The target was a MarR family winged helix-turn-helix transcriptional regulator from Kiloniella, or possibly one domain of it: MPLNPTDVTSCTCAGLRKATRLISQNYDATLKPSGLKATQYTLLATVHKTGALPMKQLASVLGMDRTTLTRNLKPVIHKGFIQNETDTDQRIRLVRITKEGTRALHEATPLWQVAQNRAIEVLGQKNWNSLMLVIDKISSEEE

The starting binder was a 113-residue nanobody, numbered sequentially along its chain: QVQLQESGGGLVQPGGSLRLSCAASGTIRRLNFAGWYRQAPGKERELVASITSSGTTHYAESVEGRFTISRDNVKNTLYLQMNSLKPEDTAMYYCRDIFTDSWGQGTQVTVSS

Backbone model:
């Protein structure tokens, strides 16, 4: 059954979800020898770069709600790569990468680089640059 | 390469206020995770406040309630409103784009009677 000119093939949301799914599959496949999913690599790399930070701020940086972040943290906490710490004076949960997590991140980084280089090759450098600008705009709540 | 330029420092009396600005240039990409740091004489550089691209903030305990970090994504500019200033706030203040590890040259804030 044909759709109107405003059909779902032009839907921004549907398109981004499909692109995310396909790209994530490629990163996960390339990262498989490391034992990390792409989301877990990103989580470790983010906390490694930022240092310890509150759960609320980490969720914001990653574009996740707290429930999603908590769920994503569980496997890497179980593996000993990330730890939660509570500031006794302020009752703030800080998220920190461990030495074991830093080691796992460094071992996975060459595989991540392969996936990253292939993604840029498939898109082409110009399209990749434009995509990063679009992502920057989407990541901001101001319009 | 992002270039960061701070402004707005100066000499102020205890209890006074200053507003720092940090203009980002040299790239069309927006500041992402950004913050203000300070270094007092003889001390290590420390985080004062940070803000995500969507506006989620965090403050050092020593400044919470007195300082406010904000950003203007259109102007690609970071701000720090500093109220109720104390002599212990005297330091060189630096703007940082955390993920690129880019720093400004700093602006001096001096709080003395």
């Amino acid at each position: 059954m044909p759709l109107n000119p405003t059909d779902v093939t032009s839907c921004t949301c549907a398109g981004l979800r499909k692109a995310t799914r396909l790209i994530s599959q490629n990163y996960d496949a390339t990262l498989k020898p490391s034992g990390l999913k792409a989301t877990q690599y990103t989580l470790l790399a983010t906390v490694h770069k930022t240092g310890a930070l509150p759960m609320k701020q980490l969720a914001s940086v990653l574009g996740m709600d707290r429930t999603t972040l908590t769920r994503n943290l569980k496997p890497v906490i179980h593996k000993g790569f990330i730890q939660n710490e509570t500031d006794t004076d302020q009752r703030i949960r800080l998220v920190r990468i461990t030495k074991e997590g830093t080691r796992a991140l460094h071992e996975a980084t060459p595989l991540w680089q392969v996936a990253q280089n292939r993604a840029i090759e498939v898109l082409g450098q110009k399209n990749w640059n434009s995509l990063m600008l679009v992502i920057d705009k989407i990541s901001s709540e101001e319009e | 390469q992002v270039q960061l330029q701070e402004s707005g420092g100066g000499l102020v009396q205890p209890g006074g206020s200053l507003r720092l600005s940090c203009a980002a240039s040299g790239t069309i990409r927006r500041l992402n995770f950004a913050g203000w740091y300070r270094q007092a004489p003889g001390k290590e550089r420390e985080l004062v406040a940070s803000i995500t691209s969507s506006g989620t903030t965090h403050y050092a305990e020593s400044v919470e309630g007195r300082f406010t970090i904000s950003r203007d994504n259109v102007k690609n500019t970071l701000y720090l409103q500093m109220n109720s200033l104390k002599p212990e706030d005297t330091a060189m203040y630096y703007c940082r784009d955390i993920f690129t590890d880019s720093w400004g040259q700093g602006t001096q804030v001096t709080v003395s009677s």

On the target, the site included a helical surface bearing Lys49, Thr50, Lys56, Gln57, Ser60 and Val61, neighbouring strand and loop residues such as Pro54 and Gln90, and the C-terminal stretch from Met132 onward. The binder's CDR2 lay across Gln57 and Ser60, CDR3 lay near Thr50, and CDR1 reached the C-terminal stretch. All structures and binding outcomes here were computed, and none was measured. Each variant was made from the best design so far, the incumbent, and compared with it.

Predicted engagement of the target intensified with T56V, in CDR2. The binder's Thr56 had packed against target Lys56, Gln57 and Ser60, hydrogen-bonding to Gln57 through its backbone and also to Ser60. Valine, similar in shape but nonpolar, kept all of this except the Ser60 bond, while binder Ser53 lost a bond to target Ser139. The position therefore seemed to need shape more than a hydroxyl. This variant became the incumbent.

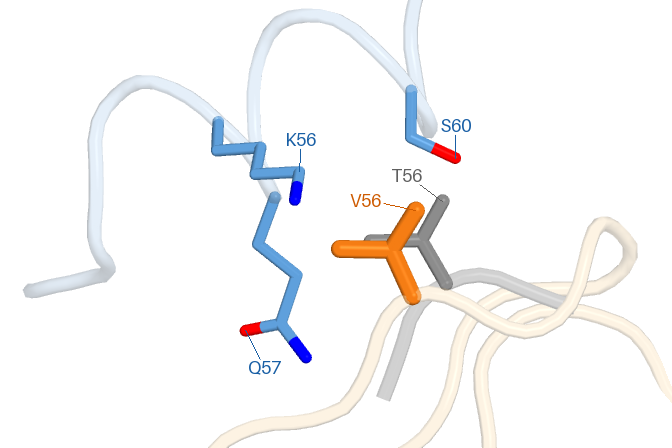
T56V beside target Lys56, Gln57 and Ser60, with the old side chain gray, the new one orange and target residues blue. Dashes in these pictures mark polar contacts in a single prediction; the text counts only contacts that most of the models share.

The interface after S53R/V56W was predicted to be far less stable. Binder Ser53 had only grazed target Ser139 and Glu143, whereas Val56 had been well seated. With both enlarged, no reliable binding arrangement emerged. Crowding was a possible cause, but neither change could be singled out.

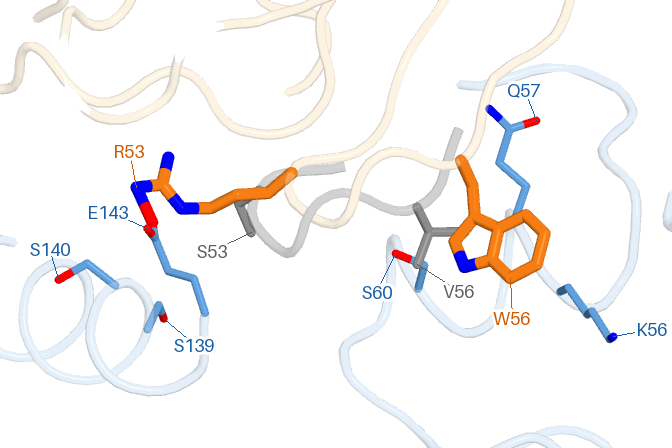
S53R/V56W with target Lys56, Gln57, Ser60, Ser139, Ser140 and Glu143.

Under H58Y/F99L, predicted affinity went up. In CDR2, His58 had packed only against target Pro54; tyrosine also reached Ile92 and Leu94 and hydrogen-bonded to Asp87. In CDR3, leucine merely brushed target Thr46, Lys49, Thr50 and Val61, where Phe99 had rested, while binder Asp101 gained contact with Lys49. The longer aromatic side chain's reach across nonpolar residues was a plausible source of the gain, though it was not tested alone. Both changes were carried forward.

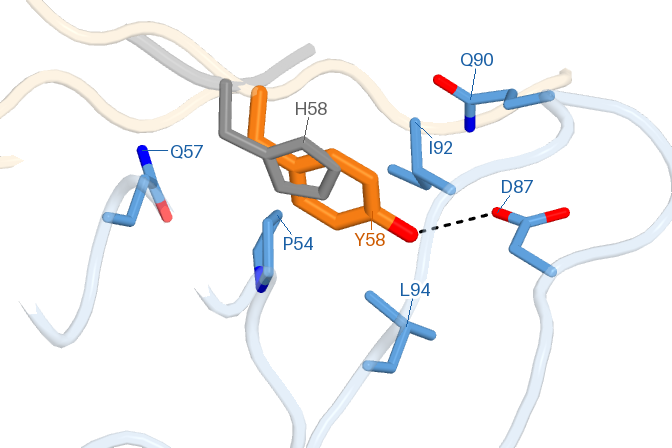
H58Y among target Pro54, Asp87, Ile92 and Leu94.

The I28L/F33L variant's modelled grip was tighter than before. Within CDR1, Leu28 lay against target Leu133 as isoleucine had. Leu33 kept phenylalanine's packing with target Thr50 and Val61 but gave up Leu53 and Gln57. Nearby, binder Arg30 gained a salt bridge to target Glu143, and binder Asn32 packed against Val61 and bonded to its backbone. A smaller residue 33 may have let the loop settle closer. This pair also joined the incumbent.

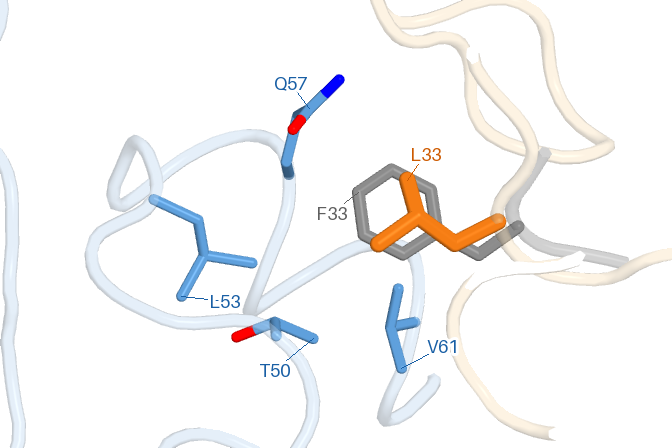
F33L beside target Thr50, Leu53, Gln57 and Val61.

Introducing L28H/N32L into CDR1 increased predicted affinity. Yet His28 only skimmed target Leu133 and Asp136, Leu32 gave up asparagine's bond and packing with target Val61, and binder Leu33 loosened from Thr50 and Val61. The one gain was packing of binder Arg30 against target Asp136, so the contacts did not readily explain the result. The variant became the new incumbent.

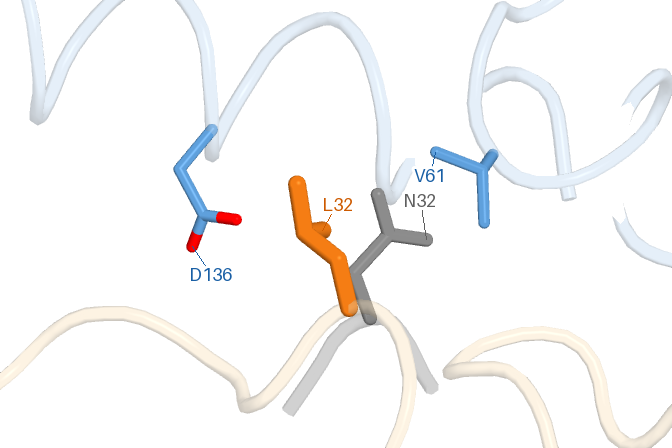
N32L near target Val61 and Asp136.

Modelled engagement waned with I51S/Y59L, and the incumbent stood. These CDR2 positions were marginal: residue 51 grazed target Gln57 before and after, and residue 59 lost its faint contact with target Gln90. Binder Val56 regained packing on target Ser60, but Tyr58 slipped off target Leu94. The original side chains may have helped support the loop.

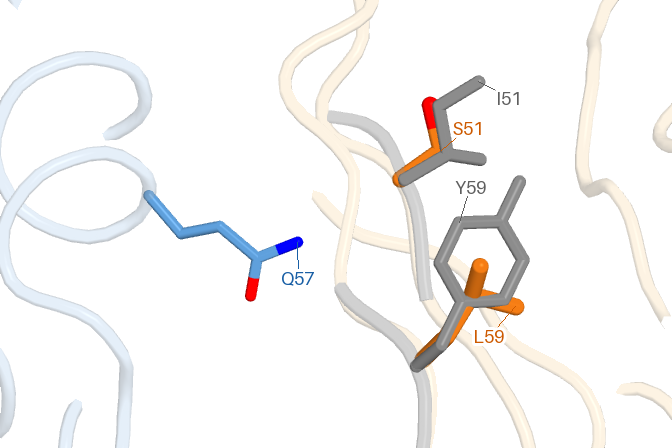
I51S/Y59L with target Gln57.

The interface after L99P was computed to be far less stable. The incumbent's Leu99 packed against target Val61, but with proline the binder had no dependable placement. Proline restricts the backbone and lacks an amide hydrogen, so it may have distorted the short CDR3.

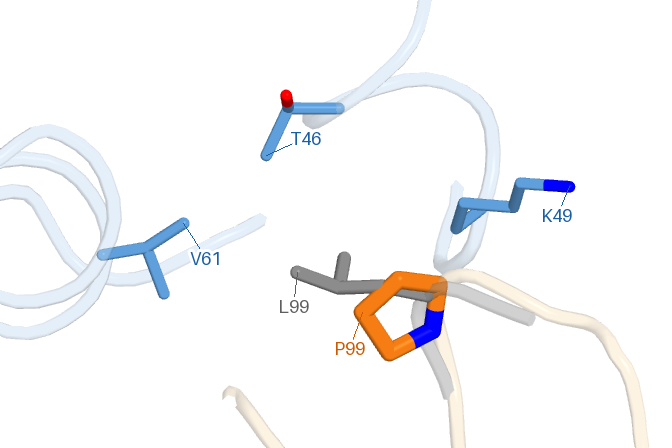
L99P, laid onto the earlier design's pose, with target Thr46, Lys49 and Val61.

Under S54H, in CDR2, expected affinity went down. Serine had hydrogen-bonded to target Ser60 and packed against Glu143; histidine kept only the packing. Binder Arg29 also left target Leu133, although Val56 gained packing on Ser60 and Tyr58 a bond to target Asp87. This single change suggested that a small hydroxyl suited the position better than a ring.

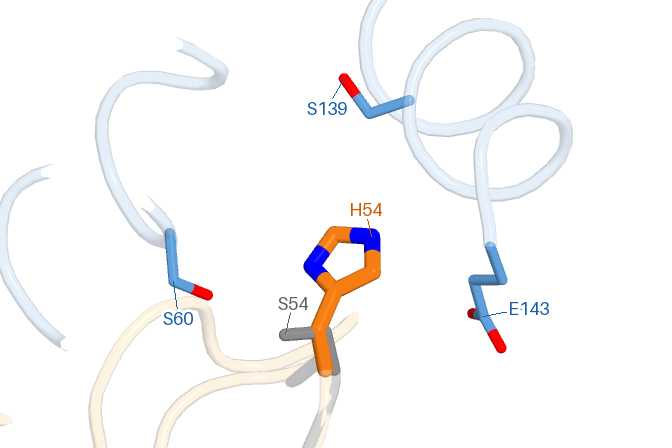
S54H beside target Ser60, Ser139 and Glu143.

The R30V/L99I variant's predicted grip was far looser. Binder Arg30 had formed salt bridges with target Asp136 and Glu143, backbone hydrogen bonds with Asp136, and packing with Asp136 and Ser140. Valine merely brushed Ser140, and binder Ile99 no longer packed on target Val61. Binder Arg29 picked up a salt bridge to Asp136 but left Met132 and Leu133. Removing a long cation from this acidic patch probably hurt, though isoleucine may have contributed.

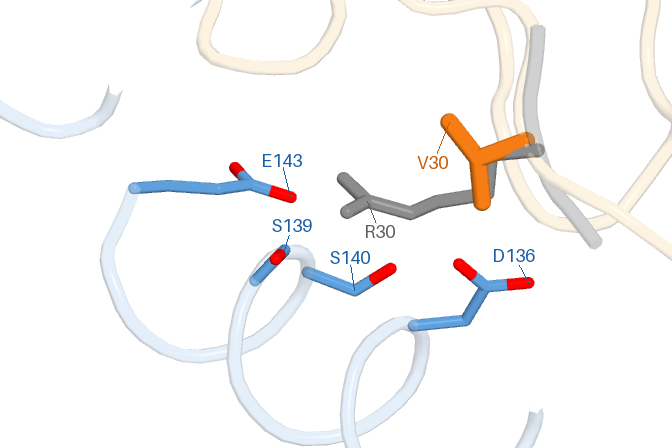
R30V with target Asp136, Ser139, Ser140 and Glu143.

Introducing V56L/Y58Q sharply decreased predicted affinity. Binder Leu56 preserved valine's contacts, but Gln58 kept only target Pro54, losing Ile92 and Leu94. Binder Ser50 and Thr52 also lost hydrogen bonds to target Gln57 and Ser60, respectively. A flexible polar side chain seemed a poor substitute for the ring, although leucine could also have shifted CDR2.

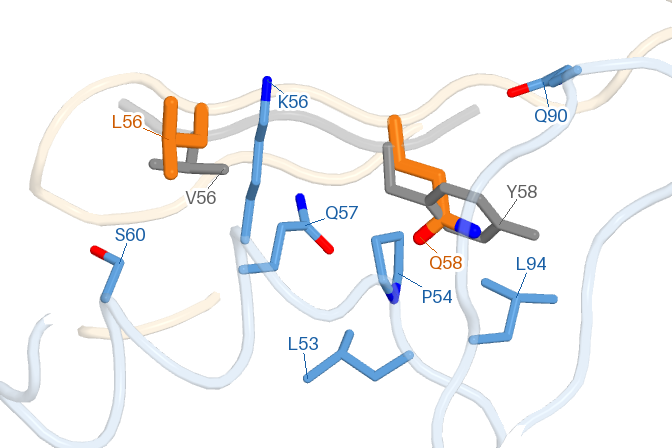
V56L/Y58Q with target Pro54, Lys56, Gln57, Ser60 and Leu94.

Computed engagement waned steeply with V56Y/R96T, and no trustworthy complex emerged. Binder Val56 had sat against target Lys56 and Gln57, while Arg96, in CDR3, had hydrogen-bonded to the backbone of target Lys49. Tyrosine may have been too bulky, or threonine too short to make that bond.

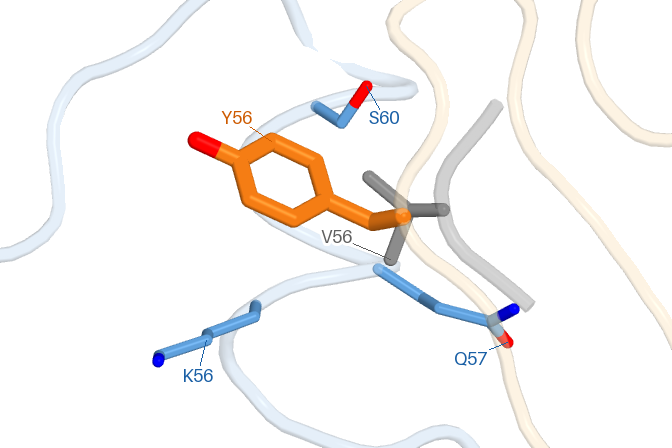
V56Y beside target Lys56, Gln57 and Ser60.

The interface after L32F/L33Y was predicted to be much less stable. The binder's leucines had made only light contact, whereas Phe32 packed against target Asp136 and Tyr33 against Thr50, Leu53 and Val61. However, binder Arg30 lost its salt bridge and packing with Asp136, and Ser50 its backbone bond to target Gln57. The rings apparently gained contact at the expense of more useful interactions.

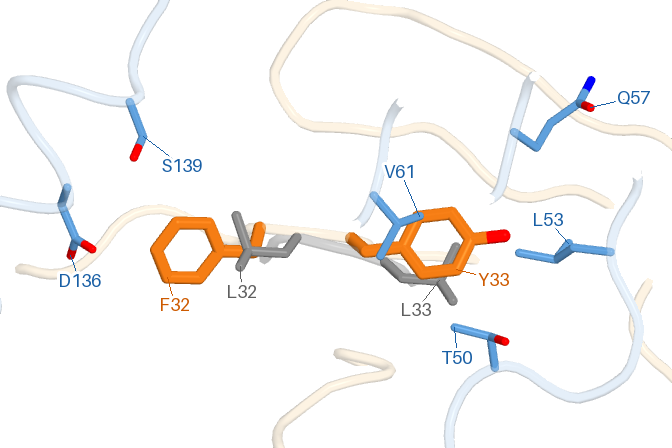
L32F/L33Y with target Thr50, Leu53, Val61 and Asp136.

Under R29P/R30Y, modelled affinity went down sharply. Binder Arg29 had stretched across target Met132, Leu133 and Asp136, but proline made no lasting contact. Tyr30 packed against Asp136 without arginine's salt bridges or hydrogen bonds. Binder His28 and Leu32 gained contacts, which seemingly could not replace the arginines' reach and charge.

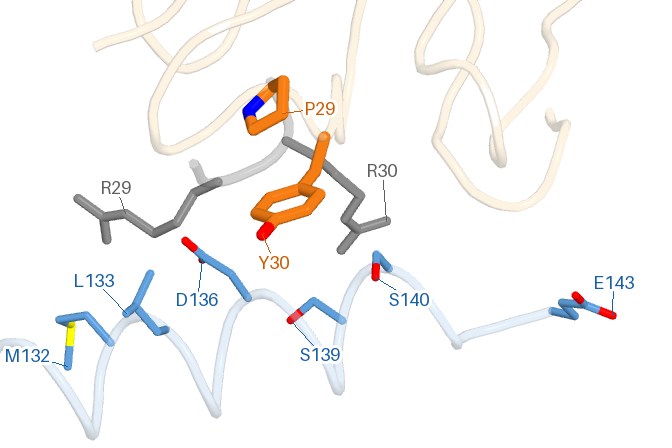
R29P/R30Y with target Met132, Leu133, Asp136 and Glu143.

The S50G/Y59F variant's expected grip was far looser, with no credible bound arrangement. Binder Ser50 had hydrogen-bonded to target Gln57 through backbone and side chain, whereas Tyr59 had scarcely reached target Gln90. Glycine's missing hydroxyl and added flexibility made it the likelier cause, but it was not isolated.

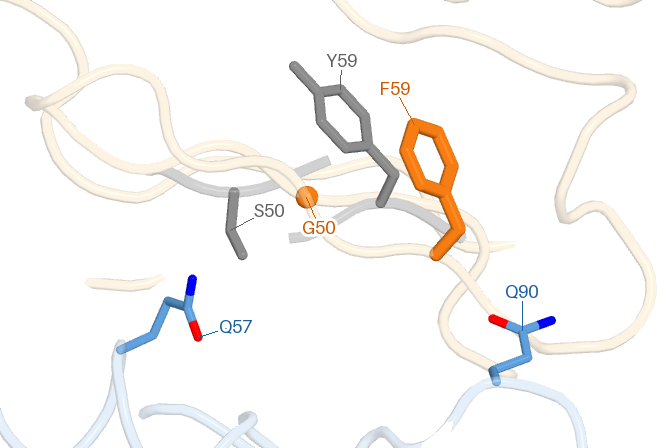
S50G/Y59F with target Gln57 and Gln90.

Introducing R29K/T52S greatly decreased computed affinity. Binder Lys29 retained target Leu133 and Asp136 but lost Met132. Binder Ser52 kept the hydrogen bond to target Ser60 but lost threonine's packing against Gln57 and Ser60. Although binder Arg30 and Leu33 gained some packing, preserving charge and hydroxyl was not enough, suggesting that shape mattered at one or both positions.

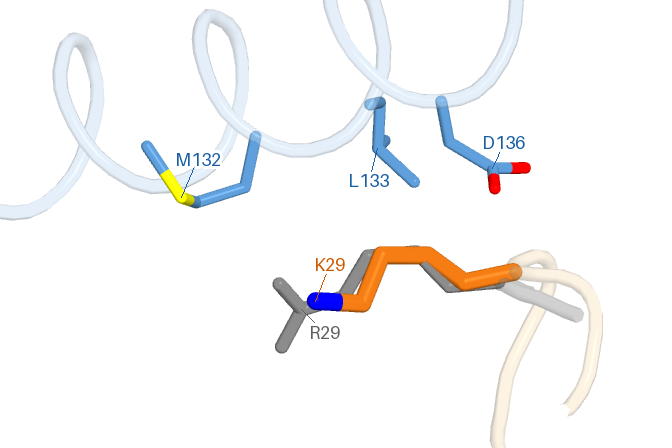
R29K beside target Met132, Leu133 and Asp136.

Predicted engagement waned greatly with R29L/Y59H. Binder Leu29 made no sustained contact where arginine had spanned target Met132, Leu133 and Asp136, and binder His59 gained a backbone hydrogen bond to target Gln90. Meanwhile, binder Arg30 lost a bond to Asp136 and packing on Ser140, and Tyr58 left target Leu94. Leucine was perhaps too short to stand in for arginine.

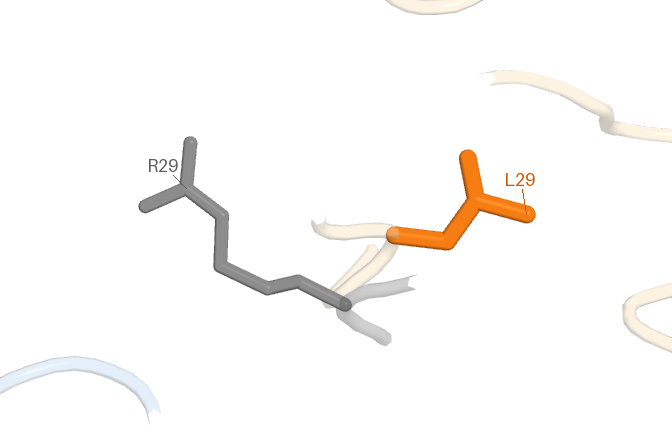
R29L, with the old binder laid onto the new pose and no target residue close enough to be drawn.

The best design overall thus carried I28H/N32L/F33L/T56V/H58Y/F99L. It had a confidently modelled interface and was predicted to bind far better than the start: QVQLQESGGGLVQPGGSLRLSCAASGTHRRLLLAGWYRQAPGKERELVASITSSGVTYYAESVEGRFTISRDNVKNTLYLQMNSLKPEDTAMYYCRDILTDSWGQGTQVTVSS

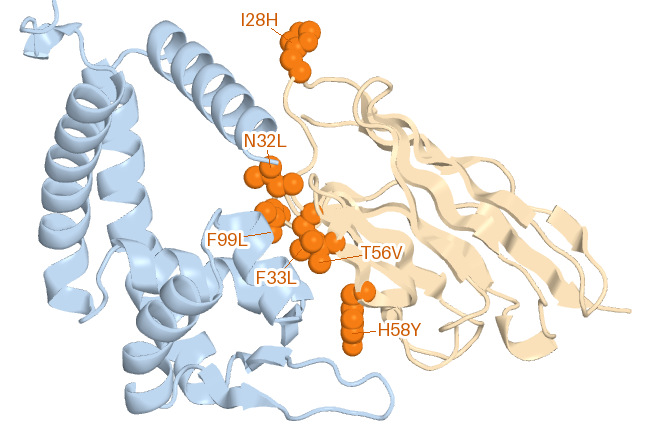
The whole final complex, with the target pale blue, the binder pale orange and side chains that differ from the start as orange spheres.

Taken together, the predictions favored arginines at binder position 29, lying across target Met132 and Leu133, and at position 30, pairing with target Asp136 and Glu143. In CDR2, they favored the small hydroxyl residues Ser50, Thr52 and Ser54 facing target Gln57 and Ser60, a compact valine at 56, and tyrosine at 58 covering target Pro54, Ile92 and Leu94. In CDR3, the preferred design used Arg96 to reach the target's Lys49 backbone, with nonpolar Ile98 and Leu99 against target Thr50 and Val61.

The predictions disfavored histidine at binder position 54 and proline at 99. On less direct evidence, since the changes came in pairs, they also argued against replacing these arginines or Tyr59, enlarging Val56, or placing aromatic rings at both 32 and 33.